# Mutations in a helical minibinder against a RelE/ParE family toxin

The starting design is a 91-residue minibinder that sets its second, third and fourth helices against the strands and loops of its target, a type II toxin-antitoxin system RelE/ParE family toxin from the Parcubacteria group.

Target sequence: MYTIKIHQAVKKTLLKYPIQVRRDFEKVVEAFRQNPFTPYIKIKKLEKPLIGYRYKMHPYRIAYTVNTETKTVYIYDFFHRGRGYR

Starting design: NIVRRIMRRFAGMSREEQIRFMRRIARVYNAISRQFKRTPKGSPEAIRLRRIADFLMNILINMMLKMRRDYGGGPEPSALSLFEALLRPNQ

Co-folded model of the target and the binder:
Amino acid sequence: MYTIKIHQAVKKTLLKYPIQVRRDFEKVVEAFRQNPFTPYIKIKKLEKPLIGYRYKMHPYRIAYTVNTETKTVYIYDFFHRGRGYR
Amino acid sequence: NIVRRIMRRFAGMSREEQIRFMRRIARVYNAISRQFKRTPKGSPEAIRLRRIADFLMNILINMMLKMRRDYGGGPEPSALSLFEALLRPNQ
Repeated sequence: MYTIKIHQAVKKTLLKYPIQVRRDFEKVVEAFRQNPFTPYIKIKKLEKPLIGYRYKMHPYRIAYTVNTETKTVYIYDFFHRGRGYR
Repeated sequence: NIVRRIMRRFAGMSREEQIRFMRRIARVYNAISRQFKRTPKGSPEAIRLRRIADFLMNILINMMLKMRRDYGGGPEPSALSLFEALLRPNQ
């Protein structure tokens, strides 16, 4: 249902990770196609100054925005929990 | 390339100018998104509106990431806060 757009920087970052990390990321993308707001326990609104939400894909985080009007998810960052938004 | 030109100009702006520019882009993005919702799905107009919305969001993301790199160790509240408020289309 939702279209998934992935920022080029995220694509580049994922190429540096082992195949299992990329496979786990793809599972999250497929879940977002159906509903980018579930499961709610893995999702929190990002703290200022950032926008959107983060999905917990332990030990990593996926930062994204959602446009419910166009049914589009914009994944804009992928990072390790301890190295956040440096 | 048009994205690179926009980002070069953005980088040369003062912080206040960057905030105003992001606000303007966010307003256009929200208006495009609302028009898309009113447009028949699959129509040529809806396809065009989606492409415009996607382009505008990509620009906003690049701008936000630039500002986070430049100001991420300290407060950068106003542009990002307004950006968040303006991008809640289910009002």

Helix 2 meets target Asn67, Glu69 and Thr70. Helix 3 crosses the strands bearing target Lys5, Tyr74 and Tyr76, while helix 4 rests on target Pro49 and Ile51. All structures and binding effects described here are computed, not measured.

## Step 1: Y29F+D54M

The predicted outcome of Y29F+D54M is a large loss of binding. Binder Tyr29 originally hydrogen bonds to target Asn67, while binder Asp54 forms a salt bridge with target Lys5 and a hydrogen bond to target Tyr74. The variant cannot be placed reliably and is dropped. Both mutations remove polar groups, so either could be responsible.

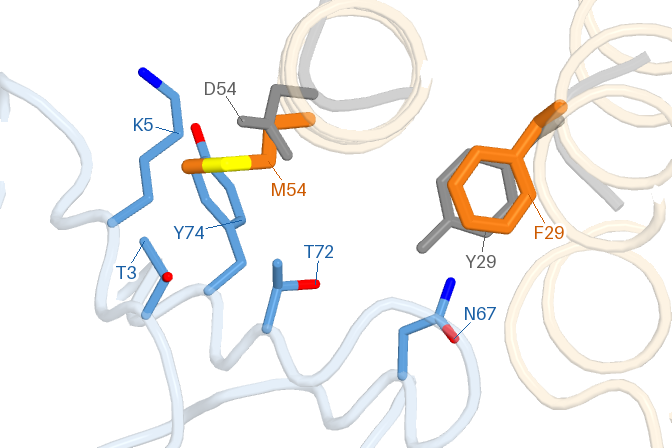
Y29F and D54M, with old side chains in gray, new ones in orange, and target Thr3, Lys5, Asn67, Thr72 and Tyr74 in blue. The close-ups each come from a single predicted structure, whose polar contacts are dashed; the text follows the consensus of the predictions, so the two can differ.

## Step 2: R50E+P89G

Against the working design, R50E+P89G is predicted to be weaker. Binder Arg50 hydrogen bonds to target Thr3, Thr72 and the Thr70 backbone, whereas binder Pro89 only grazes the target. Glutamate cannot donate those bonds, and glycine may loosen the tail, but neither effect is isolated. The variant has no dependable modelled position and is discarded.

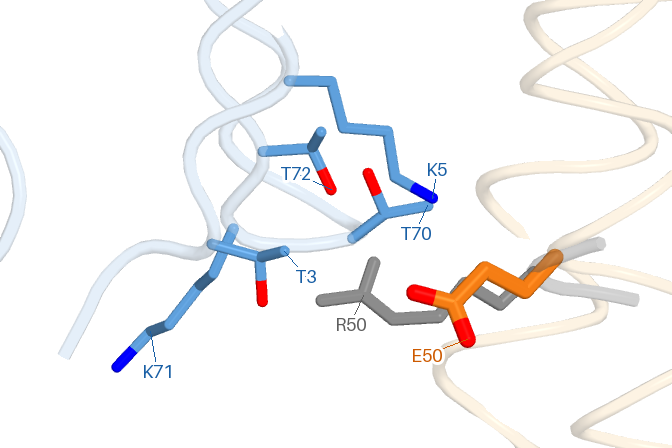
R50E with target Thr3, Lys5, Thr70, Lys71 and Thr72.

## Step 3: S33Y+I61Y

The S33Y+I61Y variant is modelled as a far worse binder than the working design. Binder Ser33 hydrogen bonds to target Asn67, and binder Ile61 lies against target His7 and Tyr76. Tyrosine may be too bulky at either site, although no trustworthy complex emerges to show it. The starting design stays.

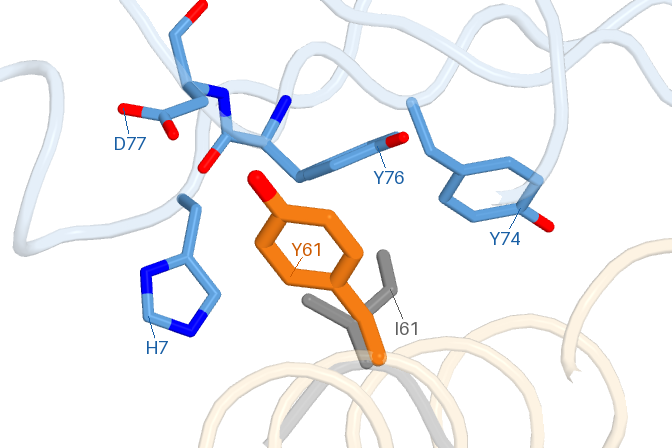
I61Y, overlaid on the earlier design's pose, with target His7, Tyr74, Tyr76 and Asp77.

## Step 4: E76I

For E76I, predicted binding is higher. Glu76, in a binder loop, hardly reaches target Pro49, but isoleucine packs against it, plausibly because a nonpolar side chain better suits the proline ring. Binder Met64 also gains contact with target Leu50, while binder Ile61 leaves target His7. E76I enters the working design.

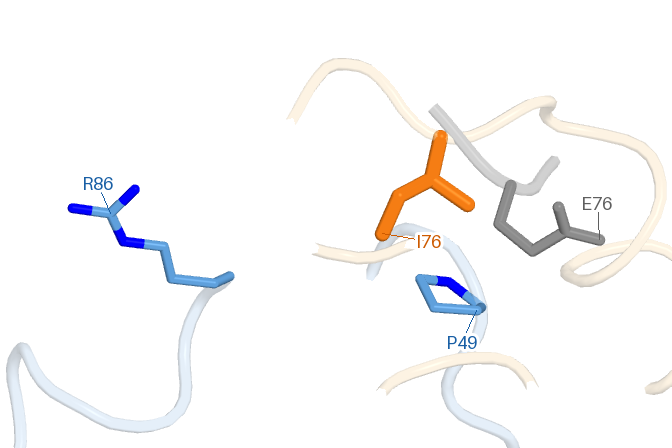
E76I with target Pro49 and Arg86, the old binder overlaid on the new pose.

## Step 5: K37G

The computed outcome of K37G is an improvement. Binder Lys37, in helix 2, lies against target Glu69. Glycine gives up most of that contact, and the backbone of binder Arg34 loses its hydrogen bond to the same glutamate. These changes do not explain the gain. K37G is carried forward.

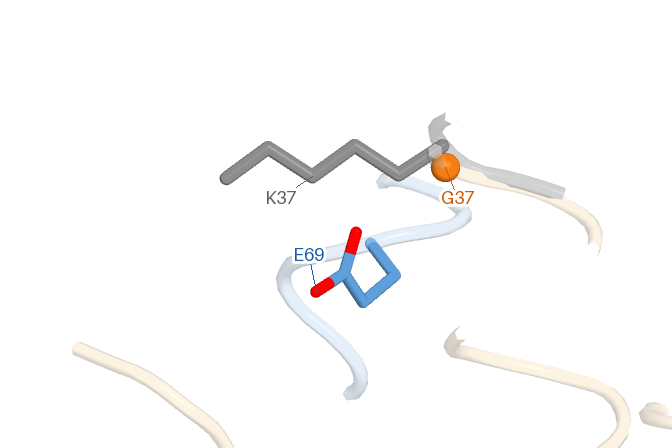
K37G with target Glu69.

## Step 6: I2R+R50K

Compared with the working design, I2R+R50K is predicted to be stronger. Binder Arg50 now sits near the like charge of target Lys5, whereas lysine hydrogen bonds to target Thr72, possibly easing repulsion. Binder position 2 makes no steady target contact in either form, but its contribution cannot be excluded. Both mutations are kept.

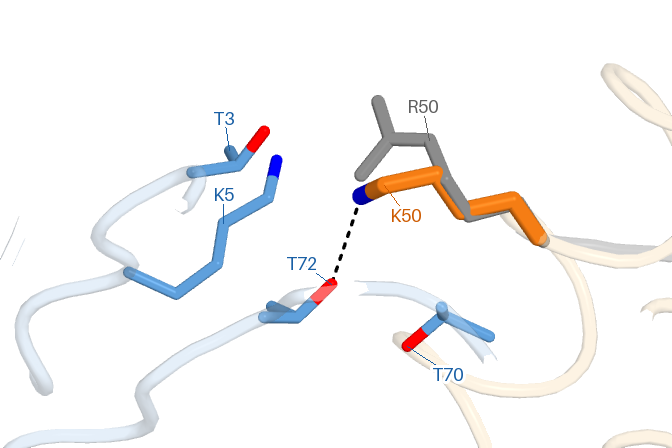
R50K with target Thr3, Lys5, Thr70 and Thr72.

## Step 7: M57T

The M57T variant is expected to bind far worse than the working design. Binder Met57, in helix 3, spans target Ile51, Thr65 and Tyr74, while threonine reaches only Tyr74. That tyrosine also trades its hydrogen bond with binder Asp54 for one with binder Asn58. A short side chain probably covers this surface poorly, and methionine stays.

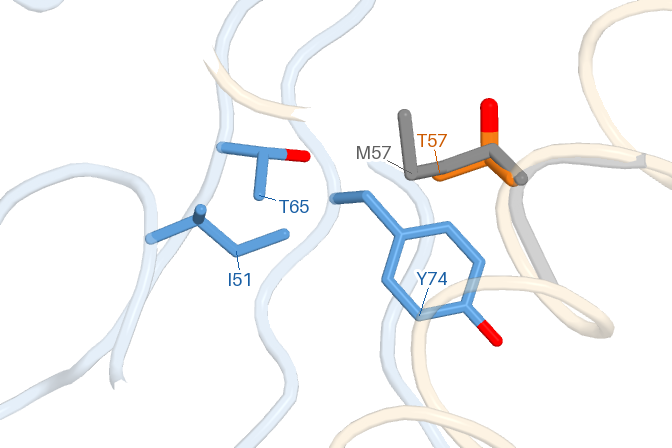
M57T with target Ile51, Thr65 and Tyr74.

## Step 8: I61A

For I61A, modelled binding is lower. Binder Ile61 rests on target Tyr76, but alanine meets target Tyr74 as the binder shifts. Binder Leu65 also leaves target Tyr76, and binder Asp54 loses its hydrogen bond to target Tyr74. Isoleucine is retained, and its bulk may hold helix 3 in register.

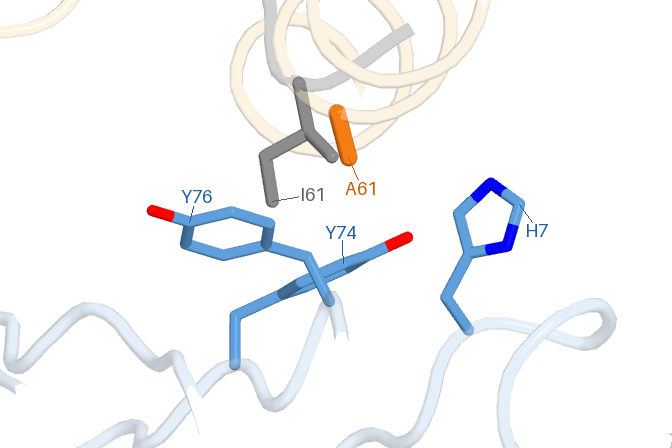
I61A with target His7, Tyr74 and Tyr76.

## Step 9: M64Q

The predicted result of M64Q is a large loss. Binder Met64 packs against target Leu50, Ile51 and Tyr76. Glutamine keeps only the Ile51 contact, and binder Leu65 parts from target Tyr76. A polar amide seems ill suited to this hydrophobic patch, and the mutation is dropped.

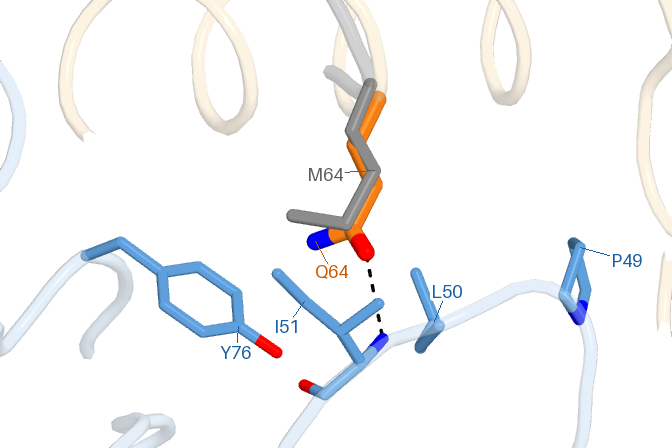
M64Q with target Pro49, Leu50, Ile51 and Tyr76.

## Step 10: F36L

Relative to the working design, F36L is computed to be much weaker. Binder Phe36 covers target Glu69 and Thr70, while leucine touches only Thr70. Packing also thins at binder Ser33, Asp54 and Met57, suggesting that the ring helps seat helices 2 and 3. Phenylalanine stays.

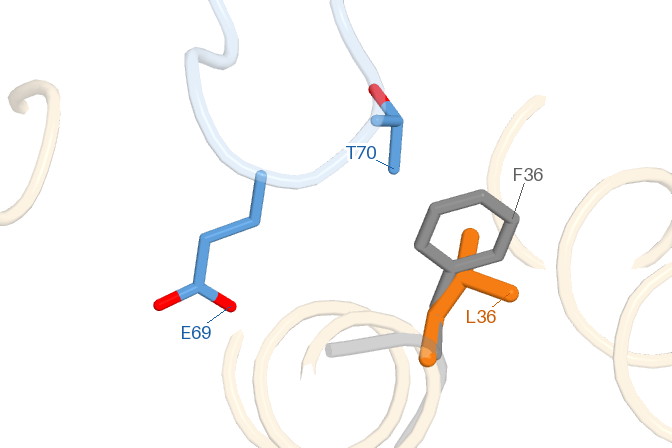
F36L with target Glu69 and Thr70.

## Step 11: S33A

The S33A variant is a far worse predicted binder than the working design. Binder Ser33 hydrogen bonds to target Asn67 and touches target Glu69, but with alanine no reliable arrangement is found. Since only the hydroxyl is removed, its hydrogen bond is probably an anchor. Serine is retained.

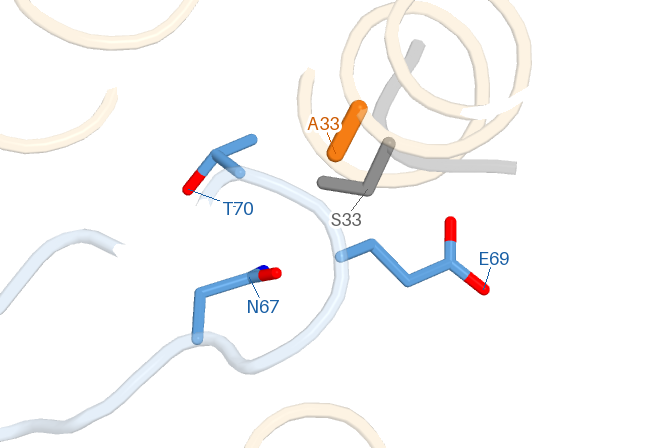
S33A with target Asn67, Glu69 and Thr70.

## Step 12: N90I

For N90I, expected binding is lower. Asn90, in the binder's tail, brushes target Thr68, and isoleucine only skims target Val66 and Thr68. Binder Met57 loses contact with target Thr65, but the local contacts offer no clear explanation. The mutation is discarded.

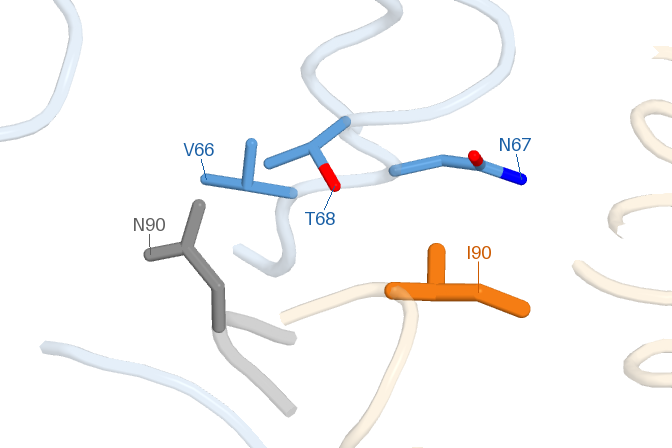
N90I with target Val66, Asn67 and Thr68, the old binder overlaid on the new pose.

## Step 13: F36W

The modelled outcome of F36W is a large loss. Like leucine, tryptophan keeps target Thr70 but loses target Glu69. Binder Tyr29 and Lys50 gain contacts, while binder Ser33, Asp54 and Ile76 lose packing. With smaller and larger replacements both faring badly, the site appears to favor the shape of phenylalanine, which stays.

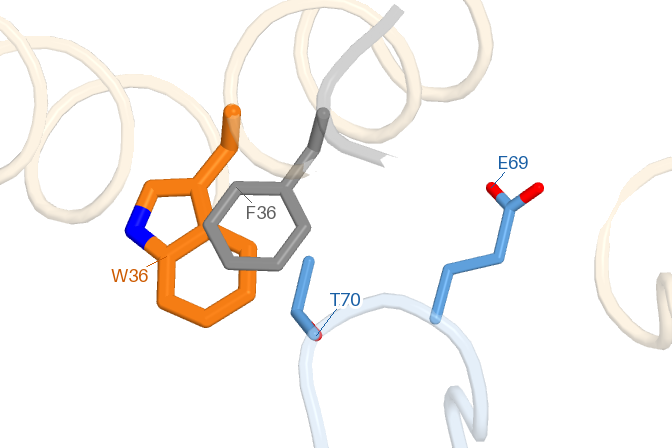
F36W with target Glu69 and Thr70.

## Step 14: L65H

Against the working design, L65H is predicted to be stronger. Binder Leu65 packs against target Tyr76, whereas histidine hydrogen bonds to that residue's backbone and touches target Ala9. The binder shifts, bringing its Leu80 onto target Tyr76 and Tyr85 while shedding some packing at its Tyr29, Ser33 and Met57. The new bond and helix 4 contacts plausibly outweigh those losses. L65H is carried forward.

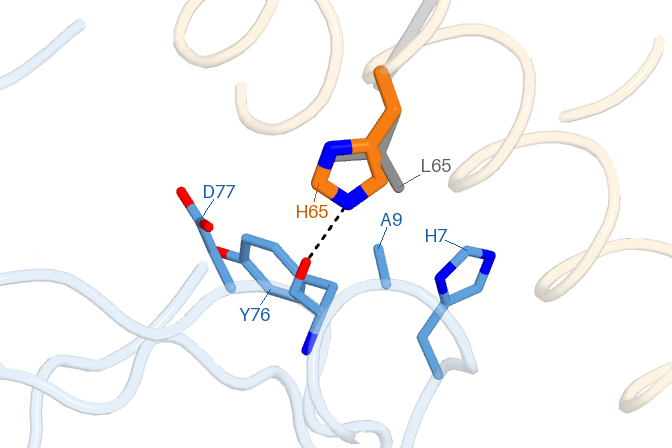
L65H with target His7, Ala9, Tyr76 and Asp77, the old binder overlaid on the new pose.

## Step 15: M57A

The M57A variant is computed to bind worse than the working design. Both side chains touch target Tyr74, but with alanine the binder shifts. Binder Leu80 leaves target Tyr76, and binder Glu84 loses its salt bridge with target Arg54. As with M57T, shortening this side chain seems to unsettle other contacts. Methionine stays.

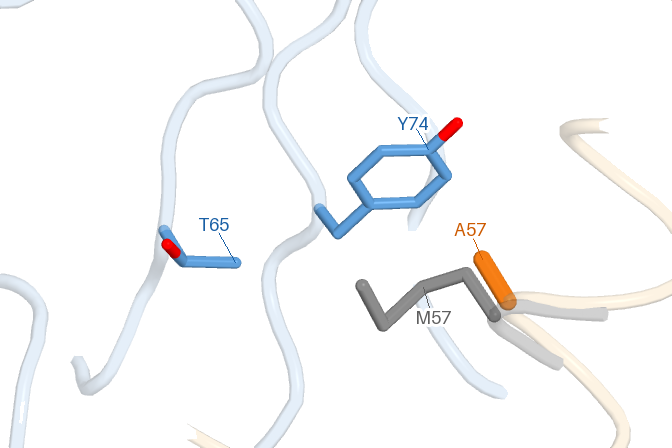
M57A with target Thr65 and Tyr74.

## Step 16: D54N

For D54N, predicted binding is probably lower. Asparagine preserves the hydrogen bond to target Tyr74 but replaces the salt bridge to target Lys5 with simple packing. Binder Lys50 also moves its hydrogen bonding from target Thr72 to target Thr3 and the Thr70 backbone. The missing charge may be the cost, and aspartate is retained.

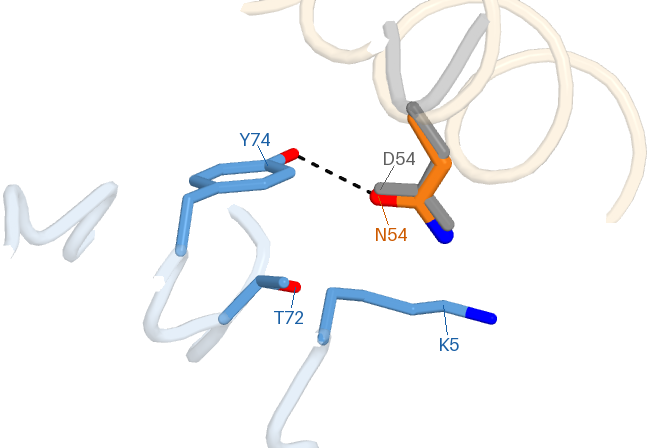
D54N with target Lys5, Thr72 and Tyr74.

## Final design: I2R+K37G+R50K+L65H+E76I

The best design overall is the one reached in step 14, which is predicted to bind far better than the start and has a confidently modelled interface.

Final sequence: NRVRRIMRRFAGMSREEQIRFMRRIARVYNAISRQFGRTPKGSPEAIRLKRIADFLMNILINMMHKMRRDYGGGPIPSALSLFEALLRPNQ

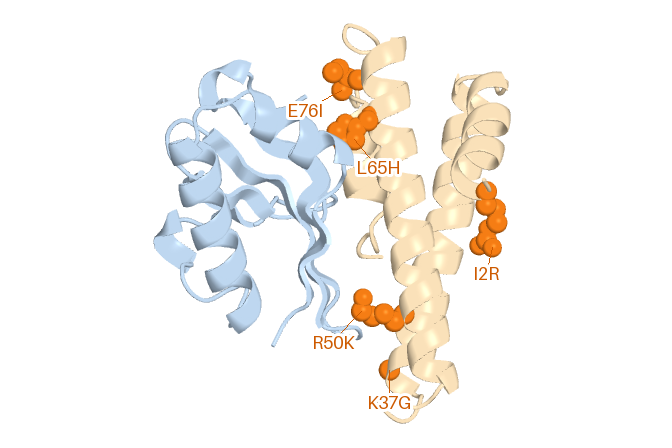
The final complex, with the target in pale blue, the binder in pale orange and side chains that differ from the start as orange spheres.

## What the target wants from a binder

On helix 2, the predictions favor serine at 33, hydrogen bonding to target Asn67 alongside binder Tyr29, and phenylalanine at 36 over target Glu69 and Thr70. Glycine at 37 helps for unclear reasons.

On helix 3, they favor sizeable nonpolar side chains near target Tyr74 and Tyr76: methionine at 57, isoleucine at 61 and, at least before the L65H shift, methionine at 64. Polar partners flank these, with histidine at 65 bonding to the target backbone and aspartate probably preferred at 54, opposite target Lys5. Lysine at 50 is favored, though tested only together with I2R.

Beyond helix 3, isoleucine is preferred to glutamate at binder position 76. In the final model, binder Leu80 and Phe83 pack against target Tyr76, while binder Arg68 and Glu84 pair with target Asp77 and Arg54, respectively, although no step varies them.

The predictions argue against removing the hydroxyl at 33, resizing the side chain at 36, shortening 57 or 61, introducing an amide at 64, or placing isoleucine at 90.